Redesigning an antibody Fv against a GntR-type HTH domain protein

The target is an HTH gntR-type domain-containing protein from an Actinomycetes bacterium; domains of this family typically bind DNA in bacterial gene regulators. The binder is an antibody Fv, made of a heavy chain (VH) and a light chain (VL), with residues numbered sequentially along each chain. Structures and binding outcomes alike are computed here, not measured.

Target sequence: MCAGQASAGYVDQVPREQLPPYLRVSADLRRKIEEGELLPGEQLPSLDRLAAEYNVSRATAQRAIKELASEGVIETRPRWGAFVAERRD

Starting design: VH: EVQLQQSGPELVKPGASVKISCKTSGYTFTSRGMYWVKQSLGKSLEWIGGNYSSNGGATYKQFFKGKATLTVDKSSSTAYMELRSLTSEDSAVYYCARPKRIKGRLKVFWGQGTSVTVSS VL: DIVMTQSQKFMSTSVGDRVSVTCKSSQNIDNALAWYQQKPGQSPKALIYSTSYRLSGVPDHFTGSGSGTDFTLTISNVQSADLAEYFCQQLQSRPRTFGGGTKLEIK

Here is the predicted structure of the unmutated complex.
């Protein structure tokens, strides 16, 4: 059921202990962005470094990135990676 | 209003330590996202490091590892920077800063600065 | 560490003029550049993030441009209140290094 449930509203409704790993990663990255720990235009660590940081597979880190990109929270750029997006209302 | 209030100026001798405080007010304090900047007289701003881990770690620019220690006290909504083994090279104004999104908009809050003067 | 260079240390201008503050990075930082204003005796104030994104409350006569390694803060119709030092900062990687600053004097 994990693949069909990506949204910020869903994540807020479920205790963090019950979230699939990719949603825990995306939620933590989103929190970092909201708290100003990661700034607009900043490049996120590589998938391998994210996987290591969160102790998840590379595939899980990639899924977390795709989730954030679908929400407009980050942008992906060919050959350059993932970057914190400018927030629009 | 959100405010970051830093402790007052320090005049100290070489070899001493100082602990600079940065107290937040105006909304719910969080222990992550505070960072510190050094500005020596007539020189640019240097990023020192910041508190980015819920499990106690600060991240530092390599030069400042061993010089600076960054901590947070949640009960008093205060961040601290301790500078040890002071030399004249450490004389500067030190700022705490806190970028944060409020209603989806990024704002950056700064303390007023703390002057540290190291002289013999 | 990424070195940020502001080749003009001082610039002098008059109210109503247009001035451009330049900033160059030692490597490609894409659009990960911020601009700060620091008035005499005050803390820095963030003006622009992501090269051209003006923060809330920043007057629209401040505009940012550039990409890659070459960046410009343009101040049109300079006001006396724009007397300040201007710093760029790269946000591509930590440590988030600053430029050396450019002091703008108003005649």
């Amino acid at each position: 059921m994990c693949a069909g449930q990506a949204s910020a509203g869903y994540v807020d409704q479920v205790p963090r202990e019950q979230l699939p790993p990719y949603l825990r990663v995306s939620a933590d990255l989103r929190r970092k962005i909201e708290e100003g720990e990661l700034l607009p235009g900043e490049q996120l660590p590589s998938l391998d470094r994210l996987a290591a940081e969160y102790n998840v597979s590379r595939a899980t880190a990639q899924r977390a990135i795709k989730e954030l990109a679908s929400e407009g929270v980050i942008e992906t750029r060919p050959r350059w990676g993932a970057f914190v997006a400018e927030r629009r209302d | 209003e959100v405010q970051l209030q830093q402790s007052g100026p320090e005049l100290v001798k070489p070899g001493a330590s100082v602990k600079i405080s940065c107290k937040t007010s105006g909304y719910t304090f969080t222990s992550r996202g505070m960072y510190w900047v050094k500005q020596s007289l007539g020189k640019s701003l240097e990023w020192i490091g910041g508190n980015y881990s819920s499990n106690g770690g600060a991240t530092y620019k390599q030069f400042f590892k061993g010089k600076a220690t960054l901590t947070v006290d949640k009960s008093s909504s205060t961040a601290y920077m301790e500078l040890r083994s002071l030399t004249s090279e450490d004389s500067a104004v030190y700022y705490c800063a806190r970028p944060k999104r409020i209603k989806g908009r990024l704002k950056v809050f700064w303390g007023q600065g703390t002057s540290v003067t190291v002289s013999s | 560490d990424i070195v940020m260079t502001q080749s003009q240390k001082f610039m002098s201008t008059s109210v109503g003029d247009r001035v451009s503050v330049t900033c160059k990075s030692s490597q490609n930082i894409d659009n990960a550049l911020a601009w700060y204003q620091q008035k005499p005796g005050q803390s820095p104030k963030a003006l622009i993030y992501s090269t051209s994104y003006r923060l809330s409350g920043v007057p629209d006569h401040f505009t940012g441009s550039g990409s890659g390694t070459d960046f410009t803060l343009t101040i049109s119709n300079v006001q006396s209140a724009d007397l300040a030092e201007y710093f760029c900062q790269q946000l591509q990687s930590r440590p988030r290094t600053f430029g050396g600053g450019t002091k703008l004097e108003i005649k």

The starting design sits across the target's acidic helix end (Ile33 to Glu35), the loop after it (Gly36 to Gln43) and a strand region including Arg77 and Glu86. In VH, Tyr52 and Arg32 meet target Glu37, while the CDR-H3 loop lies along Ile33 to Pro40. In VL, Asp30 pairs with target Arg77, Tyr49 and Leu91 rest on Leu39, and Arg96 pairs with Glu42. Each step below edits the current lead, the best design so far.

Problem: What do the VL edits N31R (CDR-L1), Q92L and R94K (both CDR-L3) do together?

Solution: Predicted affinity rises sharply, and all three are carried forward. Asn31 makes only slight contact with the target, whereas Arg31 forms a salt bridge with target Glu86, despite Arg77 nearby. Leu92 trades a hydrogen bond to Gln43 for packing against Gln43 and Trp80. Lys94 gains a salt bridge with Glu42. The added charge pairing probably helps, but the step doesn't separate the three edits.

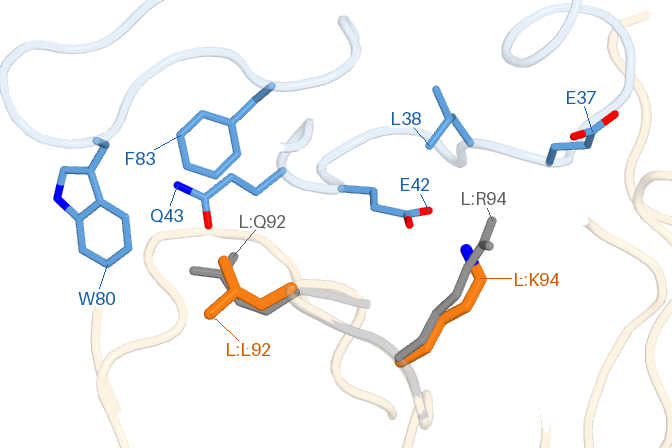
VL Q92L and R94K, with the old side chains in gray, the new ones in orange and target residues including Glu42, Gln43 and Trp80 in blue. Each close-up shows one of several predicted models, with close polar atoms joined by dashes; some don't hold up in repeat predictions, and the text doesn't count them.

Problem: VL Ser50, in CDR-L2, is small and polar. How does S50K fare?

Solution: Predicted binding is greatly reduced, so the current lead stays. Ser50 rests on target Glu86 and hydrogen-bonds with it. Lysine's positive charge might seem suited to that acid, but the model gives no trustworthy placement for the variant, so contacts cannot explain the drop.

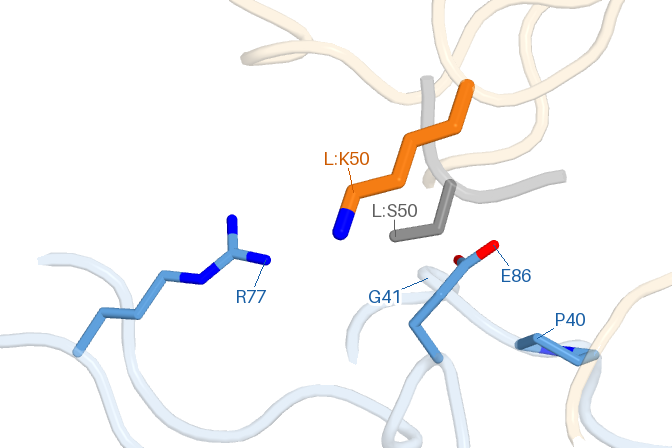
VL S50K, drawn with target Pro40, Gly41, Arg77 and Glu86.

Problem: What if VH Y52N (CDR-H2) and VL R96S (CDR-L3) are made together?

Solution: The modelled interaction gets much weaker, and neither edit is kept. Tyr52 packs on target Glu37. Arg96 lies over Leu39, hydrogen-bonds to the backbone of Glu37 and forms a salt bridge with Glu42. Serine has no charge to keep that pairing, a likely cost, but the variant's pose is unreliable and the two edits cannot be told apart.

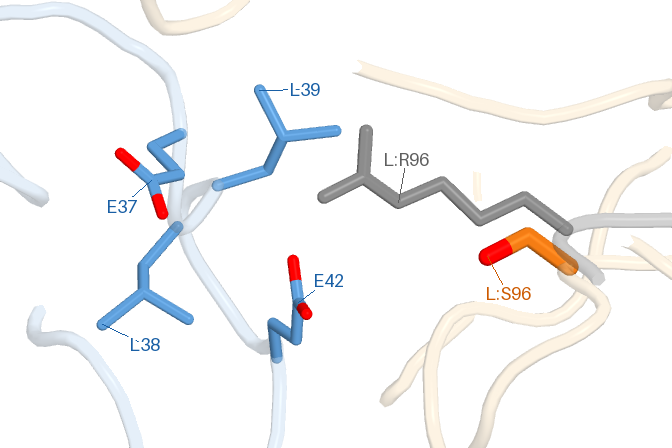
VL R96S, drawn with target Glu37, Leu38, Leu39 and Glu42.

Problem: Three edits come next: VH G33S (CDR-H1), VH R98S (CDR-H3) and VL L91F (CDR-L3). Do they suit the target?

Solution: By the model, this variant is far less likely to bind, and the lead is unchanged. Ser33 gains a hydrogen bond to the backbone of target Glu37, and Phe91 shifts its packing from Leu39 to Gly41. Ser98, however, has no steady contact, where Arg98 holds a salt bridge with Glu35. Losing that charge pair may matter most, though the edits are not isolated.

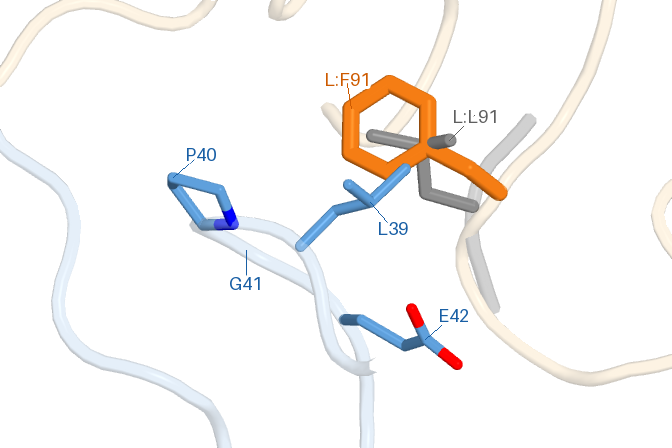
VL L91F, drawn with target Leu39, Pro40, Gly41 and Glu42.

Problem: Can a greasy side chain replace the aromatic one at VH position 52, through Y52I alone?

Solution: Predicted affinity falls, plainly though not drastically, and Tyr52 remains. The tyrosine packs on target Glu37; isoleucine keeps no steady contact with the target. A likely reason is that isoleucine lacks tyrosine's larger, partly polar ring.

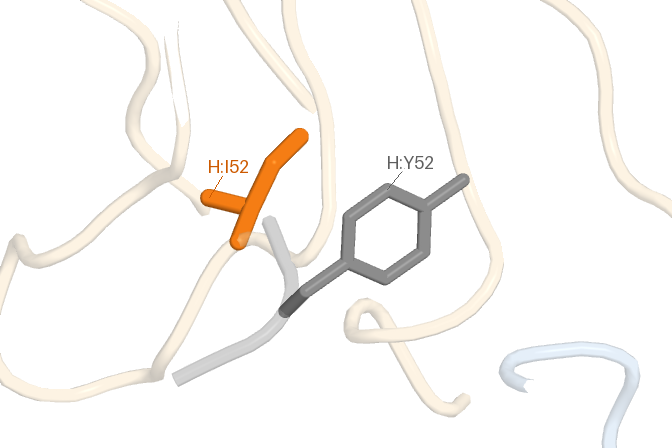
VH Y52I, with the old binder laid onto the new pose; no target residue is close enough to be drawn.

Problem: In CDR-L3, what follows from making VL L91Y and L92N together?

Solution: Predicted binding is essentially unchanged, so the lead stays as it is. Tyr91 still packs on target Leu39, and adds contact with Glu42 and a hydrogen bond to the backbone of Pro40. Asn92 gives up leucine's packing on Gln43 and Trp80, and the salt bridge from VL Lys94 to Glu42 also disappears. Gains and losses may roughly cancel.

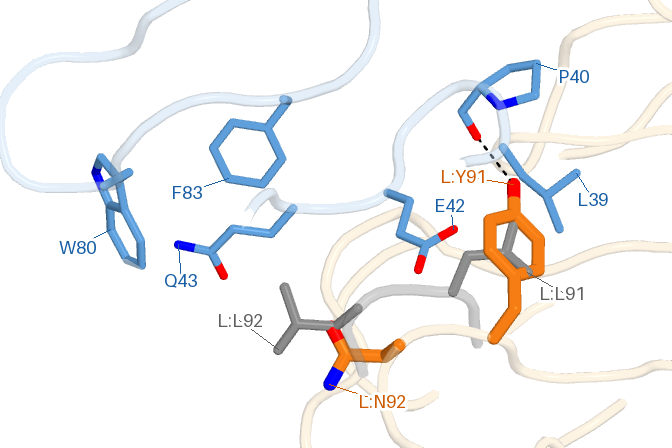
VL L91Y and L92N, drawn with target residues including Leu39, Pro40, Gln43 and Trp80.

Problem: VL Tyr49 is a framework residue at the interface. What does the larger aromatic in Y49W do?

Solution: The modelled interaction gets much weaker, and the edit is dropped. Trp49 keeps the packing on target Leu39 and Pro40 and even adds a hydrogen bond to the backbone of Pro40. The losses lie nearby: VH Arg101 lets go of Ile33 and Glu34, and VL Tyr53 leaves Glu86. Tryptophan's extra bulk may disturb these neighbors.

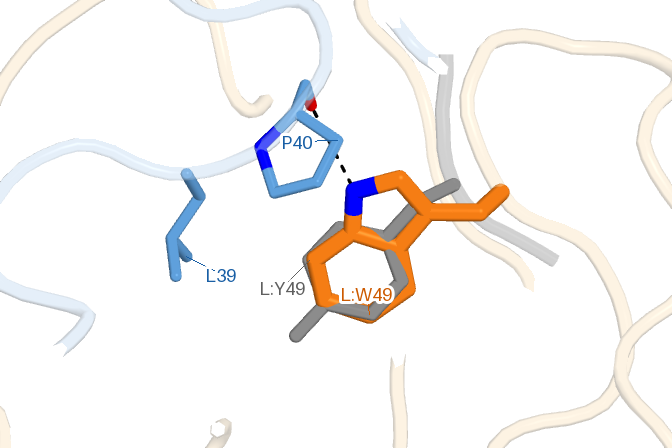
VL Y49W, drawn with target Leu39 and Pro40.

Problem: VH Arg101 lies in CDR-H3, close to the target helix. How does R101W change the picture?

Solution: Predicted binding is improved, and Trp101 joins the current lead. Arginine packs on target Ile33 and Glu34 and hydrogen-bonds to the backbone of Ala85. Tryptophan instead packs on Ile33, Pro40 and Glu86. Its broad aromatic surface probably suits the nonpolar isoleucine and proline better than a charged chain does.

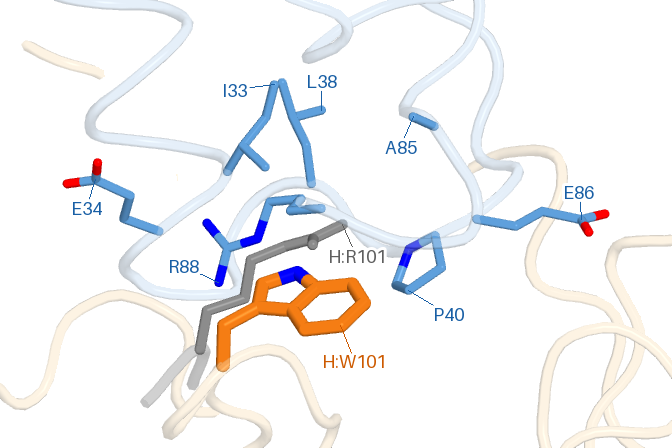
VH R101W, drawn with target residues including Ile33, Glu34, Pro40 and Glu86.

Problem: Since VH position 52 faces an acidic residue, would the positive charge of Y52R serve there?

Solution: It is far less likely to bind, by the model, and Tyr52 stays. On charge alone, arginine should suit target Glu37, where tyrosine packs. Yet no dependable pose emerges, so the contacts leave the result unexplained.

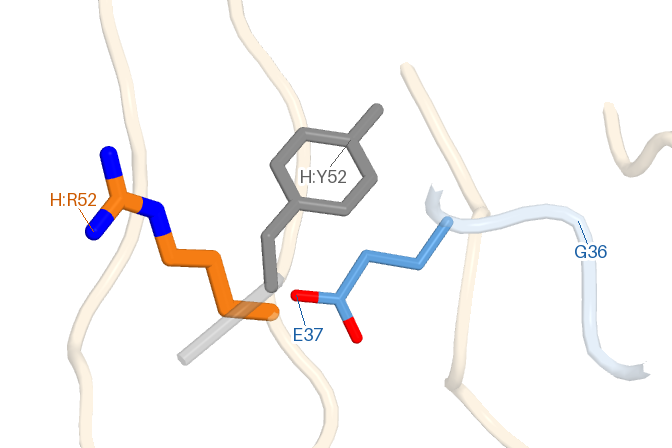
VH Y52R, drawn with target Gly36 and Glu37.

Problem: What happens when VH T30I (CDR-H1) is combined with VL S50N (CDR-L2)?

Solution: Predicted affinity falls steeply, and neither edit is carried forward. Asn50 looks well placed, packing on target Pro40 and Glu86 and hydrogen-bonding with Glu86. Ile30 loses the contact that Thr30 makes with Glu35, perhaps because a greasy side chain suits an acid poorly. Still, the pairing hides which edit does the harm.

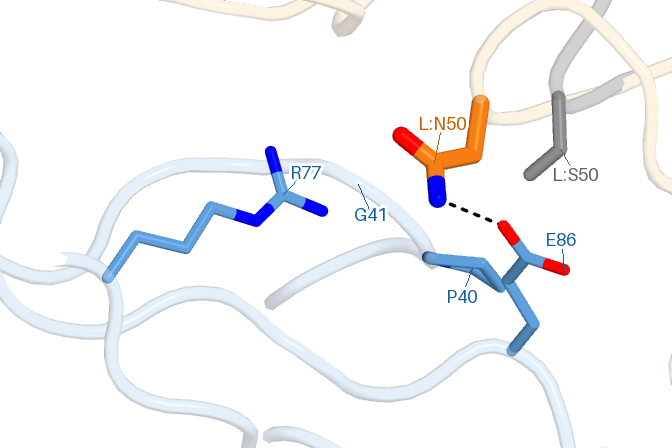
VL S50N, drawn with target Pro40, Gly41, Arg77 and Glu86.

Problem: How do VL Y49F, which removes only a hydroxyl, and K94R, which keeps a positive charge, behave together?

Solution: Predicted binding is reduced, and the lead holds. Arg94 reproduces lysine's contacts, a hydrogen bond to the backbone of target Glu37 and a salt bridge with Glu42. Phe49 loses the packing on Pro40, while VH Trp101 loses contact with Ile33 and Pro40. The missing hydroxyl is a plausible cause, but not an isolated one.

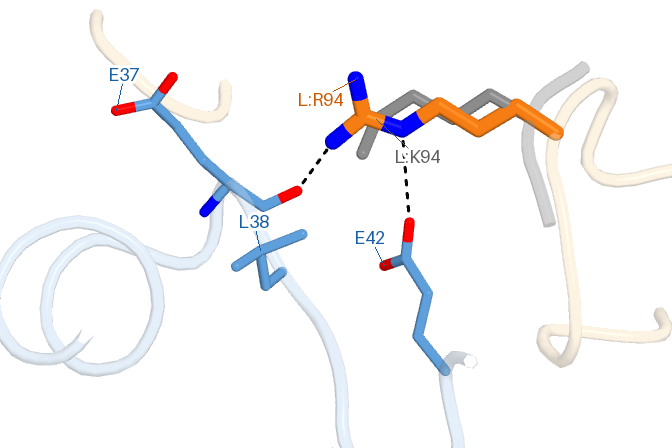
VL K94R, drawn with target Glu37, Leu38 and Glu42.

Problem: What do two modest VH edits, S54T in CDR-H2 and P99A in CDR-H3, do as a pair?

Solution: Predicted affinity rises, and both enter the current lead. Ser54 has little contact with the target, while Thr54 hydrogen-bonds with Lys32 and Tyr54 and packs on that tyrosine. Ala99 gives up proline's packing on Leu39, but VH Lys100 now packs on Glu35. Threonine's extra methyl may help, although the gain belongs to the pair.

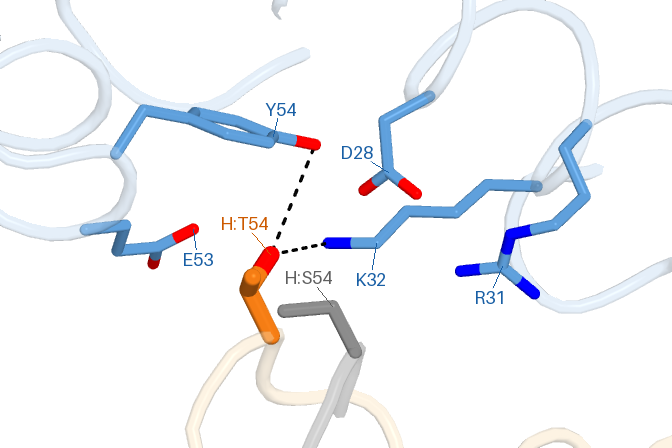
VH S54T, drawn with target residues including Lys32, Glu53 and Tyr54.

Problem: VH Arg32, in CDR-H1, sits near both an acid and a base of the target. What does R32Y do?

Solution: The modelled interaction becomes much weaker, so Arg32 stays. Arginine packs on target Glu37 even with Arg31 close by; tyrosine has only faint contact with Glu37. Losing the positive charge beside that acid is a likely cause. VH Arg98 and Lys100 also lose contacts with Glu35.

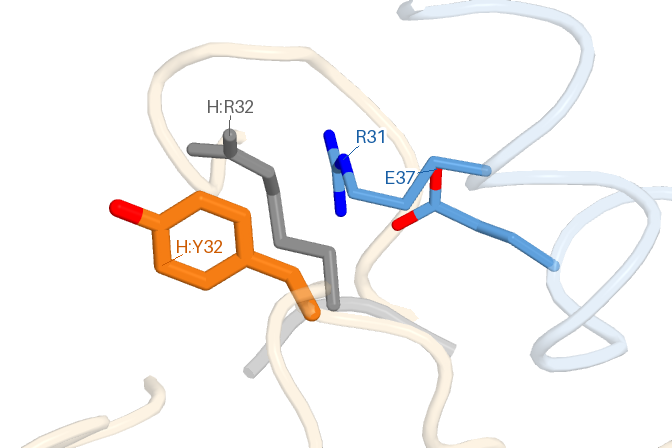
VH R32Y, drawn with target Arg31 and Glu37.

Problem: What if CDR-L1 takes three VL edits at once, N28G, D30E and A32L?

Solution: Predicted binding drops heavily, and none is kept. Asn28 packs on target Trp80, Asp30 forms a salt bridge with Arg77, and Ala32 rests on Gly41. Glutamate retains the negative charge, while glycine removes a side chain and leucine adds bulk. With no reliable pose, the contacts cannot say which change hurts.

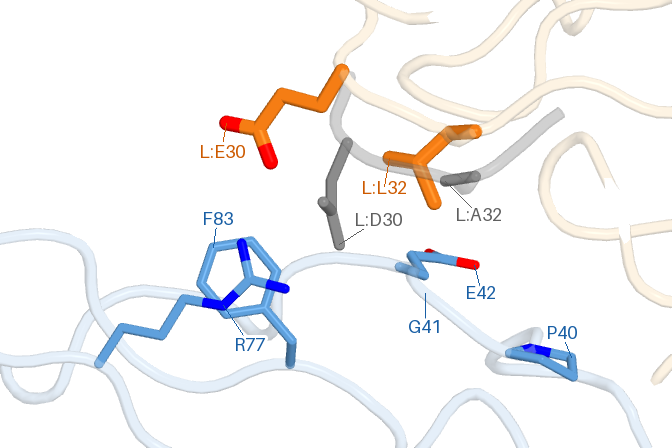
VL D30E and A32L, drawn with target residues including Gly41, Glu42 and Arg77.

Problem: How does the lead respond to VH W101D (CDR-H3) together with VL R96K (CDR-L3)?

Solution: The variant is far less likely to bind, by the model, and the lead stands. Trp101 packs on target Glu34, Pro40 and Arg87; Arg96 packs on Leu39 and forms a salt bridge with Glu42. Aspartate brings a negative charge close to Glu34, which may repel it. Lysine keeps its charge, but the pose is unreliable and the edits are not separated.

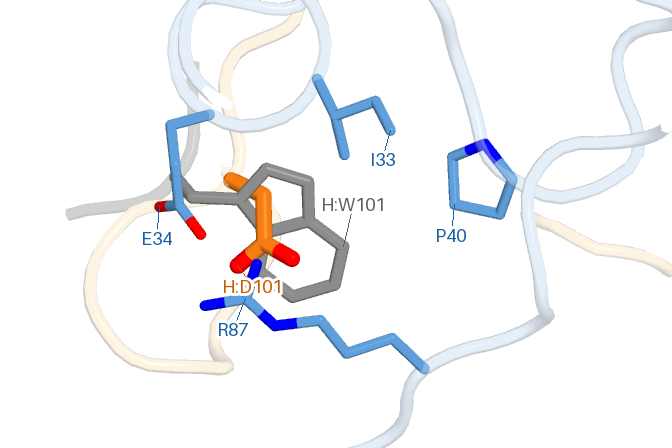
VH W101D, with the variant laid onto the earlier design's pose and target Ile33, Glu34, Pro40 and Arg87 drawn.

The best design overall is the lead formed when S54T and P99A joined VH. It also carries VH R101W and VL N31R, Q92L and R94K, and its predicted affinity is far above that of the starting design.

Best design: VH: EVQLQQSGPELVKPGASVKISCKTSGYTFTSRGMYWVKQSLGKSLEWIGGNYSTNGGATYKQFFKGKATLTVDKSSSTAYMELRSLTSEDSAVYYCARAKWIKGRLKVFWGQGTSVTVSS VL: DIVMTQSQKFMSTSVGDRVSVTCKSSQNIDRALAWYQQKPGQSPKALIYSTSYRLSGVPDHFTGSGSGTDFTLTISNVQSADLAEYFCQQLLSKPRTFGGGTKLEIK

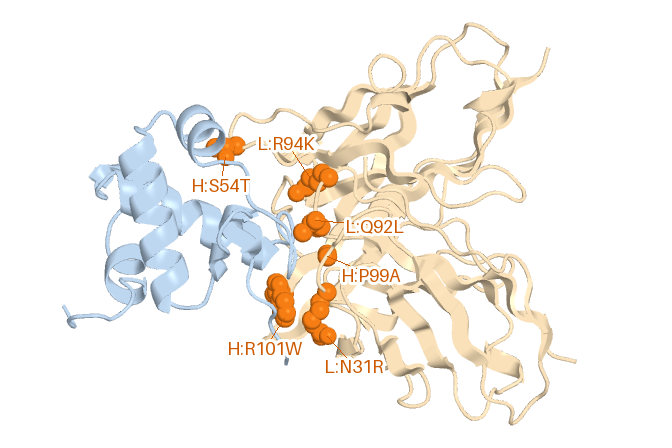
The whole final complex, with the target in pale blue, the binder in pale orange and side chains that differ from the start as orange spheres.

Problem: What does this target want from a binder?

Solution: The predictions favor positive side chains facing its acidic patches. VH Arg32 beside target Glu37 has the clearest support, since R32Y fails alone. VH Arg98 toward Glu35, VL Arg31 toward Glu86, and VL Lys94 and Arg96 toward Glu42 fit the same pattern, but were tested only alongside other edits. Charge is not enough everywhere: VH position 52 favors tyrosine over isoleucine or arginine, and VL position 50 favors small serine over lysine. VH position 101 favors a broad aromatic, with tryptophan ahead of arginine; aspartate there is best avoided, though it was tried only with R96K. VL position 49 favors tyrosine, as tryptophan fails alone and phenylalanine does worse in a pair. VL Asp30 is worth keeping opposite Arg77, and VL positions 91 and 92 appear more forgiving, since L91Y with L92N changes little.